# Variants of a nanobody modelled against an ArsR family regulator

The starting design was a nanobody (VHH) whose three binding loops, the CDRs, rested on a largely helical surface of an ArsR family transcriptional regulator. All structures and binding outcomes described here were computed, and none was measured.

Target sequence: MSEWQSKSCEGSASTPISADGVDGLRKLVLRTLNDNQLLVLKELANNDQSLTSLLHRLSRENEIPLSTLKLNARILRDLGLISYGSIRDRRPARLERLGVFVQRLLWGESERASLELVYQS

Starting nanobody sequence: QGQLVESGGGLVQPGGSLRLSCADAGDPTLVFSKAWYRQAPGKERELVARININGSADYADFVKGRFTISRDNAKSTLYLQMNSLKPEDTAMYYCARASSHTNEVTYWGQGTRVTVSA

In silico complex, binder last:
Amino acid sequence: MSEWQSKSCEGSASTPISADGVDGLRKLVLRTLNDNQLLVLKELANNDQSLTSLLHRLSRENEIPLSTLKLNARILRDLGLISYGSIRDRRPARLERLGVFVQRLLWGESERASLELVYQS
Amino acid sequence: QGQLVESGGGLVQPGGSLRLSCADAGDPTLVFSKAWYRQAPGKERELVARININGSADYADFVKGRFTISRDNAKSTLYLQMNSLKPEDTAMYYCARASSHTNEVTYWGQGTRVTVSA
């Protein structure tokens, strides 16, 4: 009797979190991630560069020490939000599935924000 | 980090409107929240409106629907539309960039003056 597994997977794919619950989760994440971690996470949304190339650019553009950015990228990787290669595997730095979710949570437009945009047009 | 440059202030009669602008070249990636603060003579600087990184806005109670904060990410520009202005709105208005993590202001603009006078 394993019928529950297929239907539970379909049911558990939904995430009926209220607008207030989404707001609370966003605030919790913002208290957890510092501004340097937010910067790296945001810049990875459309990235095709290695971590090293990306962090050198961010360090120059934002006047943040490269070592600080490397530390915060490692924290994001250890949290499961991003992945990147190594000296022996120089693939692009990318958002993991959880990183994509967090990126949408933090920078995605809410239903209330969408209504405000309609008002302005 | 870049400077914040405000414009659009001026003299206006009660009931009038002004639109303030703030150029912020230092945050092209939208990782900071942005805000408008004001300071009347002899008073402390106070929050008017904040726009969070997700685009949602928070307003001080005294705004009561009269002001709208918005941004244009392509131009790196923050706006404050001020309608139904009152003499009590007379102040120096400052654009601010704040940490999304701590909510502390990290950069202030030089300010633009708004005077509401009959």
């Amino acid at each position: 009797m394993s019928e529950w597994q297929s239907k539970s997977c379909e049911g558990s794919a939904s995430t009926p979190i209220s607008a207030d619950g989404v707001d609370g989760l966003r605030k919790l994440v913002l208290r957890t991630l510092n501004d340097n971690q937010l910067l790296v996470l945001k810049e990875l949304a459309n990235n095709d560069q290695s971590l090293t190339s990306l962090l050198h650019r961010l360090s120059r553009e934002n006047e943040i020490p490269l070592s600080t950015l490397k530390l915060n990228a490692r924290i994001l990787r250890d949290l499961g939000l991003i992945s990147y290669g190594s000296i022996r595997d120089r693939r692009p730095a990318r958002l993991e599935r959880l990183g994509v979710f967090v990126q949408r949570l933090l920078w995605g437009e809410s239903e209330r924000a969408s209504l405000e945009l309609v008002y302005q047009s | 980090q870049g400077q914040l440059v405000e414009s659009g202030g001026g003299l206006v009669q009660p009931g009038g409107s002004l639109r303030l602008s703030c150029a912020d070249a230092g945050d092209p990636t939208l990782v900071f929240s942005k805000a408008w603060y004001r300071q009347a003579p002899g008073k402390e600087r106070e929050l008017v409106a904040r726009i969070n990184i997700n685009g949602s806005a928070d307003y001080a109670d005294f705004v009561k629907g009269r002001f709208t904060i918005s941004r244009d990410n392509a131009k790196s520009t923050l706006y404050l539309q001020m309608n139904s202005l009152k003499p009590e709105d007379t102040a120096m208005y400052y654009c601010a960039r704040a940490s999304s993590h701590t909510n502390e202001v990290t950069y202030w603009g030089q300010g633009t003056r708004v005077t509401v006078s009959a």

Residues are numbered sequentially along each chain, not by an antibody scheme. In CDR1, T29 lay against target L39 and E43, V31 against target L38, L39 and K42, and F32 against target D35, while the backbone of binder L30 hydrogen-bonded to target W107. In CDR2, I53 touched target W107 and N54 touched target R26. In CDR3, S99 and the backbone of S100 hydrogen-bonded to target D35, and H101 bonded to the target backbone at L30, R31 and L33.

Each variant was compared with the parent sequence, meaning the best design up to that point. Its replacements were carried forward only if it ranked higher.

## 1. Positions 29 and 100

The first variant combined T to S at position 29, which touched target L39 and E43, with S to T at position 100, whose backbone bonded to target D35. According to the prediction, it bound worse than the parent sequence. No reliable pose emerged to show whether removing one methyl group or adding the other was responsible.

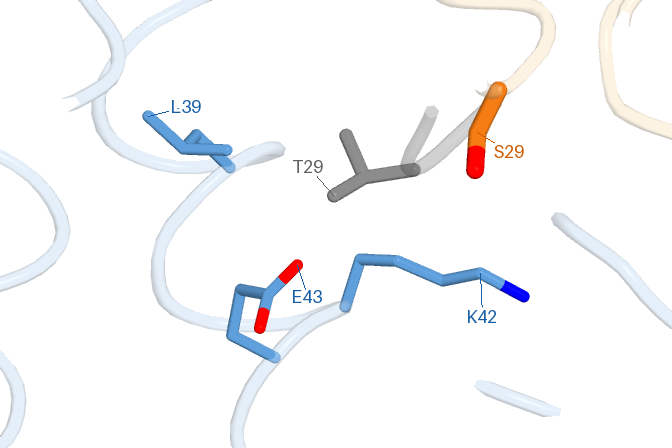
T to S at position 29, overlaid on the parent pose near target L39, K42 and E43, with the old side chain gray, the new one orange and target residues blue. Dashes in these pictures mark polar contacts in a single prediction; the text counts only contacts that most of the models share.

## 2. Positions 99 and 100

S to D at position 99 and S to D at position 100 replaced serines that hydrogen-bonded to target D35. This variant was predicted to bind less avidly than the parent sequence. Its placement was uncertain, but repulsion between the new carboxylates and target D35 was a plausible cause.

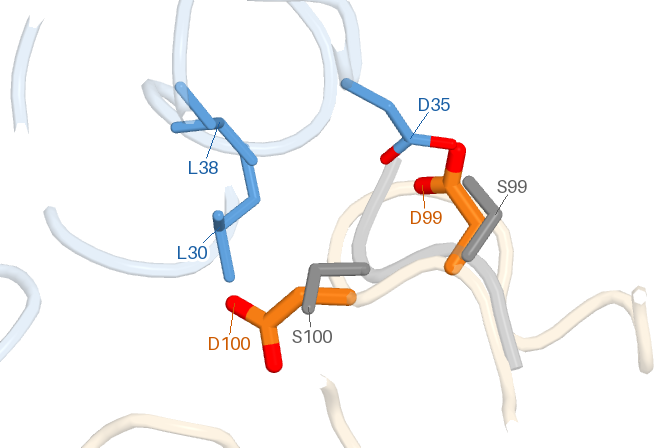
S to D at positions 99 and 100, overlaid on the parent pose near target L30, D35 and L38.

## 3. Positions 31 and 54

V to I at position 31 was paired with N to F at position 54. The valine had contacted target L38, L39 and K42, and the asparagine target R26. Once both replacements were in place, the binder was predicted to bind more tightly, and it became the parent sequence.

I31 kept the valine's partners, F54 spread across target R26, K27 and L30, and binder I53 also reached target L30. Greater burial of nonpolar surface probably helped, although neither replacement could be credited alone.

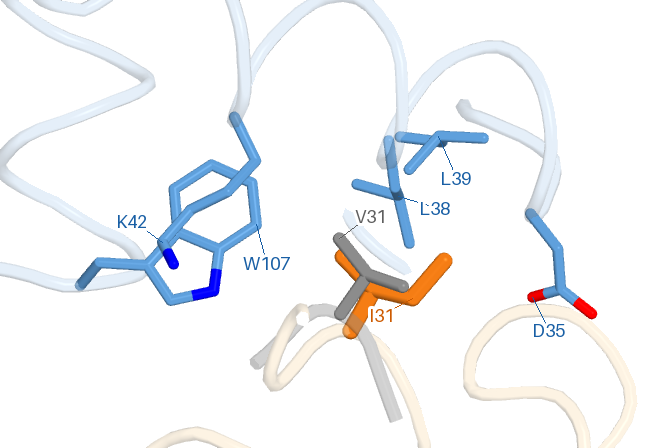
V to I at position 31, with target L38, L39, K42 and W107.

## 4. Positions 32 and 101

This variant carried F to Y at position 32 and H to Y at position 101. The phenylalanine had only grazed target D35, whereas the histidine bonded to the backbone of target L30, R31 and L33. Predicted recognition of the target was far poorer than in the parent sequence. No dependable pose was obtained, but the longer tyrosine may have been unable to reproduce the histidine's hydrogen bonds.

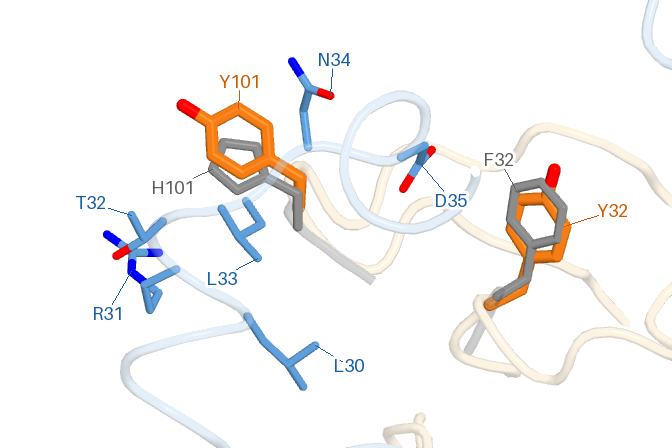
F to Y at position 32 and H to Y at position 101, with target L30 through D35.

## 5. Positions 100 and 101

S to F at position 100 accompanied H to Y at position 101, altering residues bonded to target D35 and the target backbone, respectively. The prediction flagged a possible large loss of affinity. The binder could not be placed confidently, and adjacent bulky rings may have crowded a site suited to close polar contacts.

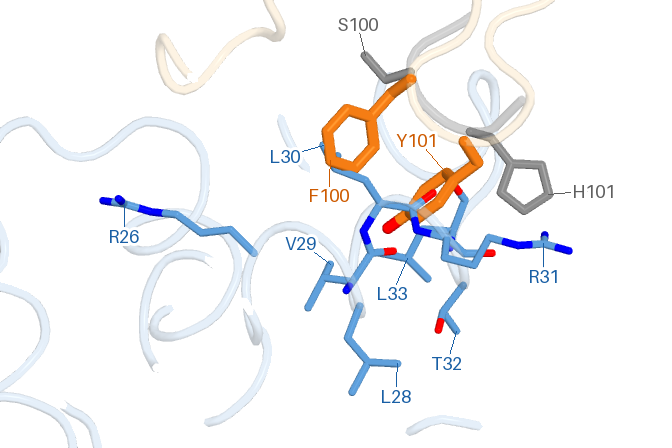
S to F at position 100 and H to Y at position 101, overlaid on the parent pose near target R26 and L28 through L33.

## 6. Positions 31 and 54

The replacements were I to M at position 31, which lay against target L38, L39 and K42, and F to M at position 54, which covered target R26, K27 and L30. According to the prediction, the variant bound far worse than the parent sequence. Its contacts were unresolved. Because methionine is also nonpolar, the result suggested that shape or rigidity mattered at one or both sites.

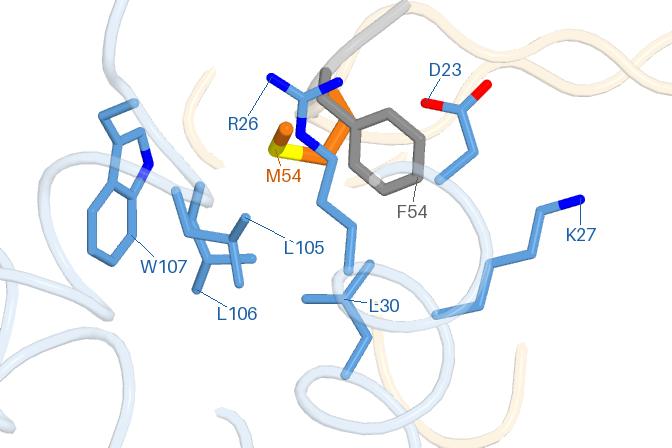
F to M at position 54, overlaid on the parent pose near target R26, K27, L30 and L106.

## 7. Positions 30 and 31

L to I at position 30 was combined with I to H at position 31. The leucine's backbone had bonded to target W107, and the old isoleucine had touched target L38, L39 and K42. The variant was expected to bind less avidly than the parent sequence.

Binder I30 lost the hydrogen bond and only brushed target K42 and W107, while H31 lay against target D35, L38 and L39. A polar ring probably suited the target's leucines poorly and may have displaced the loop.

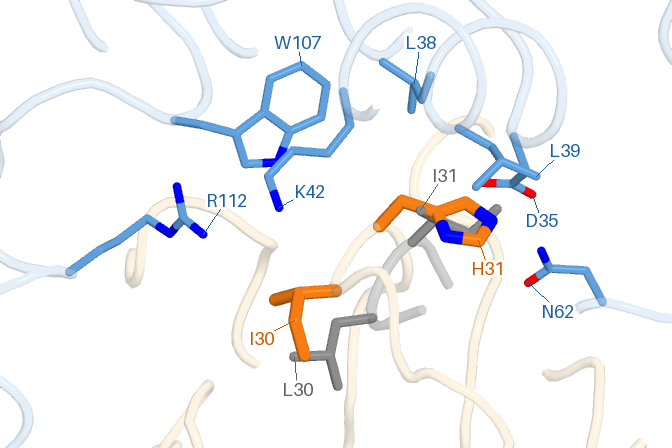
L to I at position 30 and I to H at position 31, with target D35, L38, L39, K42 and W107.

## 8. Positions 29 and 30

This variant joined T to S at position 29, then touching target L39, with L to G at position 30, whose backbone bonded to target W107. With both replacements made, the binder was predicted to hold the target more tightly, and it became the parent sequence.

S29 hydrogen-bonded to target E43 and, through its own backbone, to target K42. G30 kept the bond to target W107, while binder H101 lost contact with target T32. Since the same serine had appeared in the lower-ranked variant 1, its partner replacement evidently mattered. Glycine may have let CDR1 settle into a better bonding geometry.

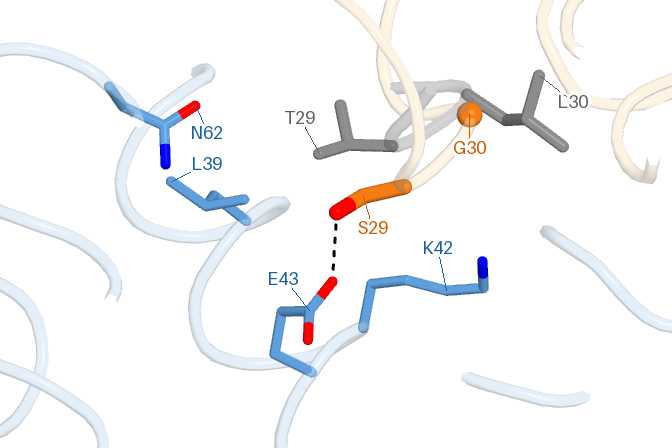
T to S at position 29 and L to G at position 30, with target L39, K42 and E43.

## 9. Positions 31 and 101

I to W at position 31 came with H to F at position 101. The isoleucine had been sitting among target D35, L38, L39, K42 and W107, and the histidine bonded to the target backbone. Modelled recognition was far poorer than in the parent sequence. No trustworthy pose resulted. Tryptophan may have been too large, and the phenylalanine ring had no polar atoms to offer the backbone.

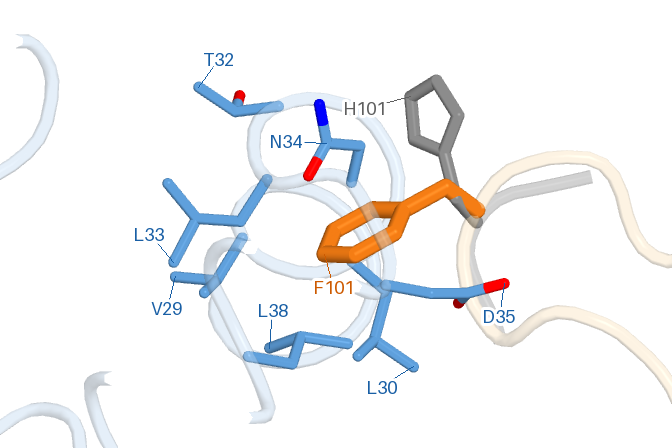
H to F at position 101, overlaid on the parent pose near target L30, T32, L33 and N34.

## 10. Positions 31 and 54

I to Y at position 31 altered the contact centred on target L38 and L39, and F to E at position 54 altered that with target R26 and L30. A possible large drop in affinity was flagged by the prediction. The pose remained undetermined. Glutamate could in principle pair with target R26, but any such benefit may have been outweighed by tyrosine's bulk.

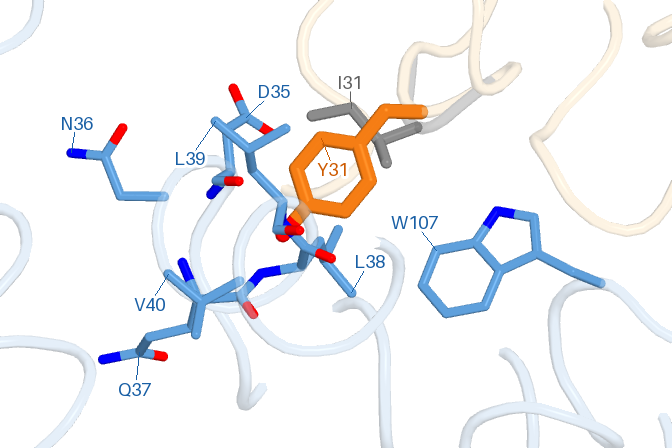
I to Y at position 31, overlaid on the parent pose near target D35, L38, L39 and W107.

## 11. Positions 99 and 101

The replacements were S to I at position 99, which bonded to target D35, and H to Y at position 101, which bonded to the target backbone. According to the prediction, binding was far worse than for the parent sequence. No reliable contacts could be assigned, but removing both the serine hydroxyl and the imidazole probably undermined the polar attachment of CDR3.

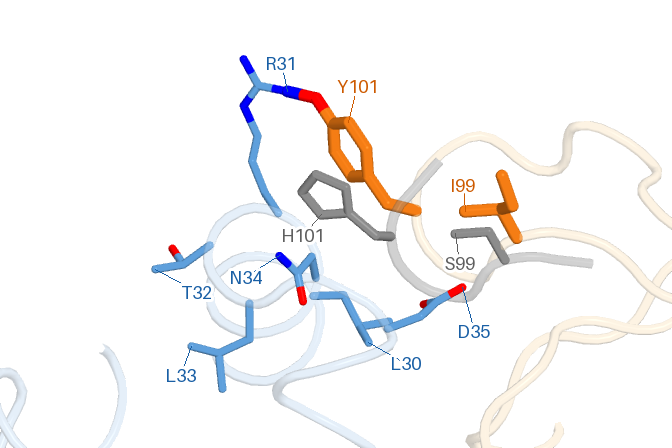
S to I at position 99 and H to Y at position 101, with target L30 through D35.

## 12. Positions 53 and 101

I to M at position 53, which rested on target L106 and W107, was paired with H to R at position 101, which bonded to target L30, R31 and L33. The variant was expected to bind far less avidly than the parent sequence. Its arrangement on the target was uncertain. Arginine can donate hydrogen bonds, but its length and charge may have fitted badly beside target R31.

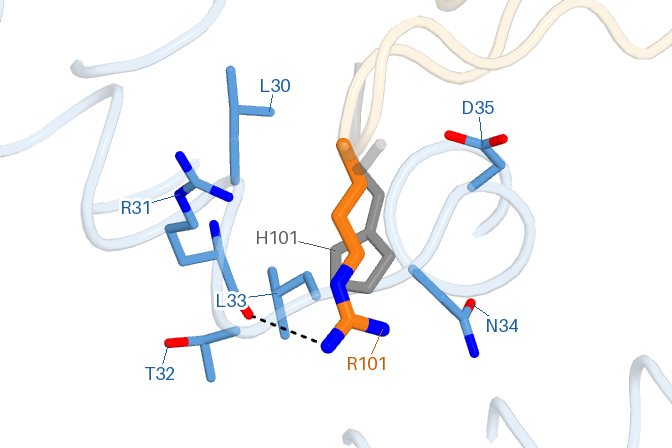
H to R at position 101, with target L30 through D35.

## 13. Positions 30 and 100

G to I at position 30 and S to N at position 100 changed residues whose backbones bonded to target W107 and D35, respectively. Once both were introduced, the binder was predicted to bind much more loosely than the parent sequence.

Both bonds survived, and binder N100 and N52 reached target L30. However, I31 lost contact with target D35, and H101, though now touching target T32, lost its bond to target L30 and its packing against target R31. The larger residue at position 100 may have nudged the histidine out of place.

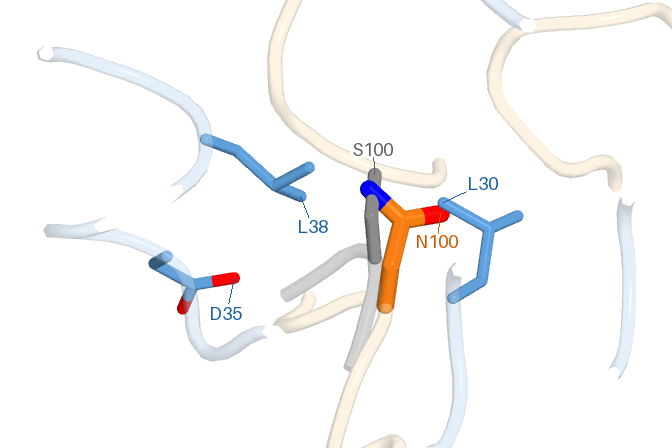
S to N at position 100, with target L30, D35 and L38.

## 14. Positions 54 and 101

This variant carried F to K at position 54, which touched target R26 and L30, and H to Y at position 101, which bonded to the target backbone. Computed recognition was poorer than in the parent sequence.

K54 formed a salt bridge with target E111 and bonded to the backbone of target G108, but lay against the similarly charged target R26. Y101 touched target R31, T32 and N34 and bonded to R31 through its own backbone, while binder N52 reached target L30. The lysine's new bonds may have partly offset the loss of the histidine's.

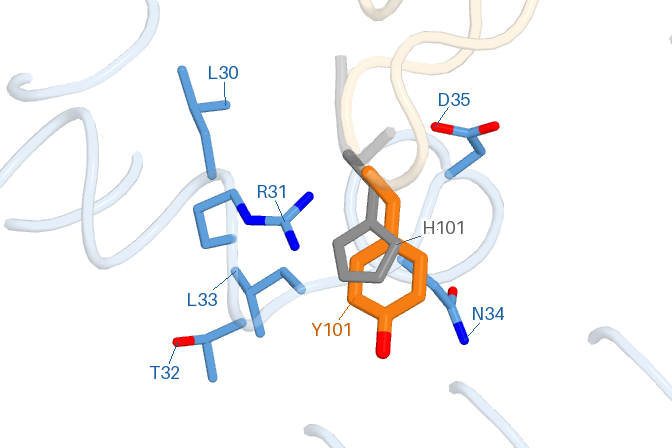
H to Y at position 101, with target L30 through D35.

## 15. Positions 29 and 54

S to W at position 29 was combined with F to L at position 54. The serine had bonded to target K42 and E43, and the phenylalanine had touched target R26 and L30. The prediction flagged a possible steep loss of affinity. No convincing pose was found, though tryptophan plausibly disrupted a snug polar contact.

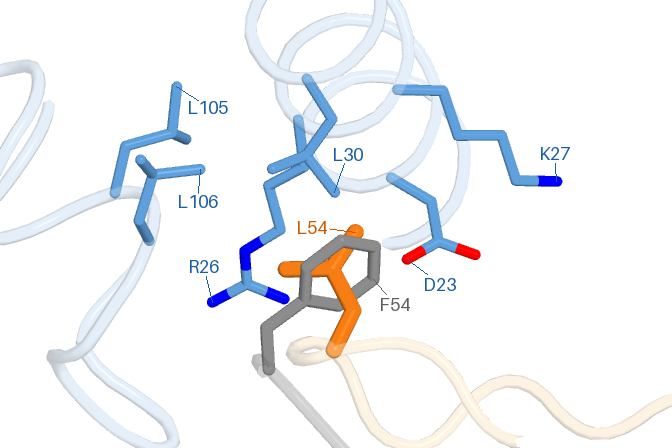
F to L at position 54, with target R26, K27, L30 and L106.

## 16. Positions 99 and 101

S to N at position 99 and H to Q at position 101 put amides in place of side chains bonded to target D35 and the target backbone. According to the prediction, the variant bound far worse than the parent sequence. Its contacts could not be established, but the result suggested that polarity was insufficient without matching geometry.

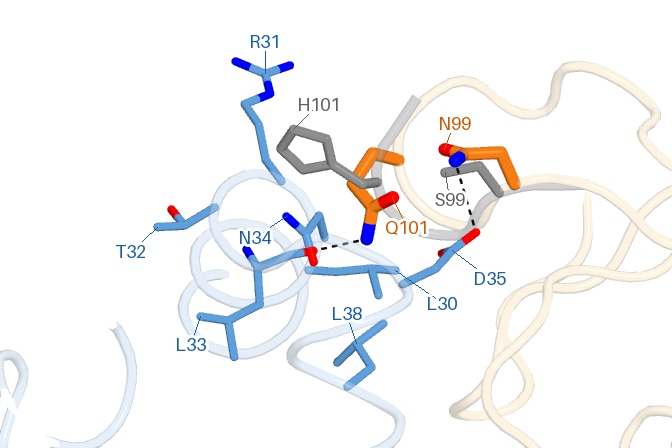
S to N at position 99 and H to Q at position 101, with target L30 through D35 and L38.

## 17. Positions 30 and 54

G to Q at position 30, whose backbone bonded to target W107, accompanied F to N at position 54, which touched target R26 and L30. The variant was expected to bind more avidly than the parent sequence, and took its place.

Q30 kept the backbone bond. N54 touched target R26, hydrogen-bonded to target E111 and made a backbone-to-backbone bond with target L106. These bonds, which the same asparagine had lacked in the starting design, may have outweighed the contacts that binder F32 and S100 lost with target D35. The glutamine's contribution could not be separated.

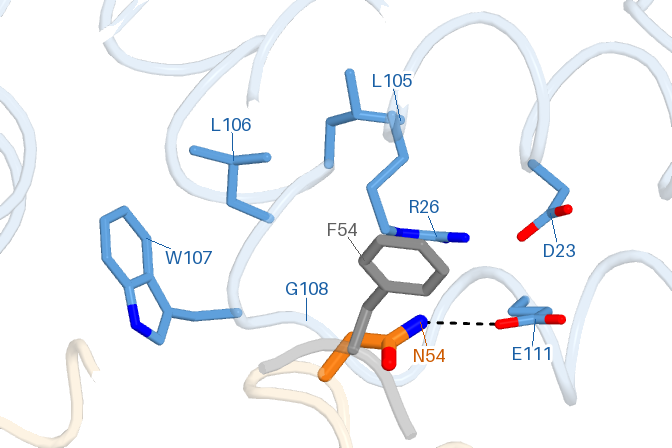
F to N at position 54, with target R26, L106, G108 and E111.

## 18. Positions 31 and 100

The replacements were I to L at position 31, which contacted target L38, L39 and K42, and S to G at position 100, by then resting on target L30. With both in place, the binder was predicted to bind much more loosely than the parent sequence. Without a reliable pose, leucine's different branching and a more flexible CDR3 both remained possible causes.

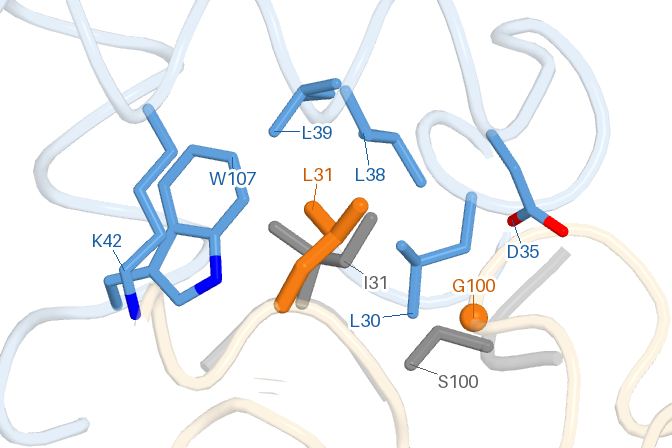
I to L at position 31 and S to G at position 100, with target L30, L38, L39 and K42.

## 19. Positions 53 and 56

I to V at position 53, which lay against target L106 and W107, was paired with S to T at position 56, which had no persistent target contact. Predicted recognition was far poorer than in the parent sequence.

V53 touched only target W107, and T56 made no lasting contact. Binder N54 lost its bond to target L106, and the backbone bond of Q30 moved from target W107 to K42. The shorter valine may have let both loops shift, although an indirect effect of the threonine was not excluded.

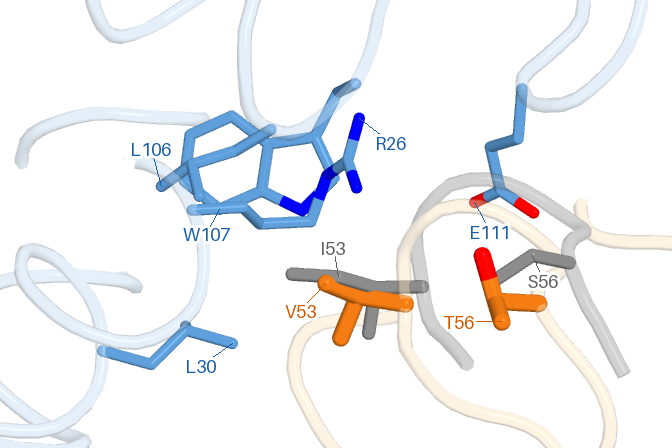
I to V at position 53 and S to T at position 56, with target R26, L106, W107 and E111.

## The best design and what the predictions favored

Variant 17 was the best overall and ranked far above the starting design, with moderate confidence in its predicted interface. Its net replacements all lay in CDR1: T to S at position 29, L to Q at position 30 and V to I at position 31.

Final nanobody sequence: QGQLVESGGGLVQPGGSLRLSCADAGDPSQIFSKAWYRQAPGKERELVARININGSADYADFVKGRFTISRDNAKSTLYLQMNSLKPEDTAMYYCARASSHTNEVTYWGQGTRVTVSA

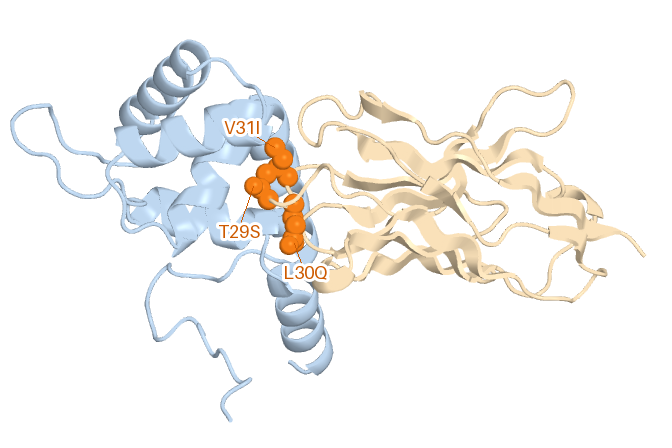
The final complex, with the target pale blue, the binder pale orange and side chains that differ from the start shown as orange spheres.

Because replacements came in pairs, preferences at single positions were inferred. In CDR1, the predictions favored a small hydroxyl side chain at position 29, facing target E43, and isoleucine at position 31, against target L38, L39 and K42. Binder position 30 engaged target W107 through its backbone and accommodated glycine or glutamine, whereas both variants with isoleucine there ranked lower.

In CDR2, they favored isoleucine at position 53, against target L106 and W107. Position 54 could use either aromatic packing near target R26 or, as in the best design, an amide bonded to target E111.

In CDR3, they favored serine at position 99 for target D35, serine at position 100, and histidine at position 101 for the target backbone around L30 to L33. Every variant that altered this stretch ranked lower. The changes to avoid, on these predictions, were added bulk or charge in that stretch, any replacement of the histidine, and aromatic or differently shaped side chains in place of the two isoleucines.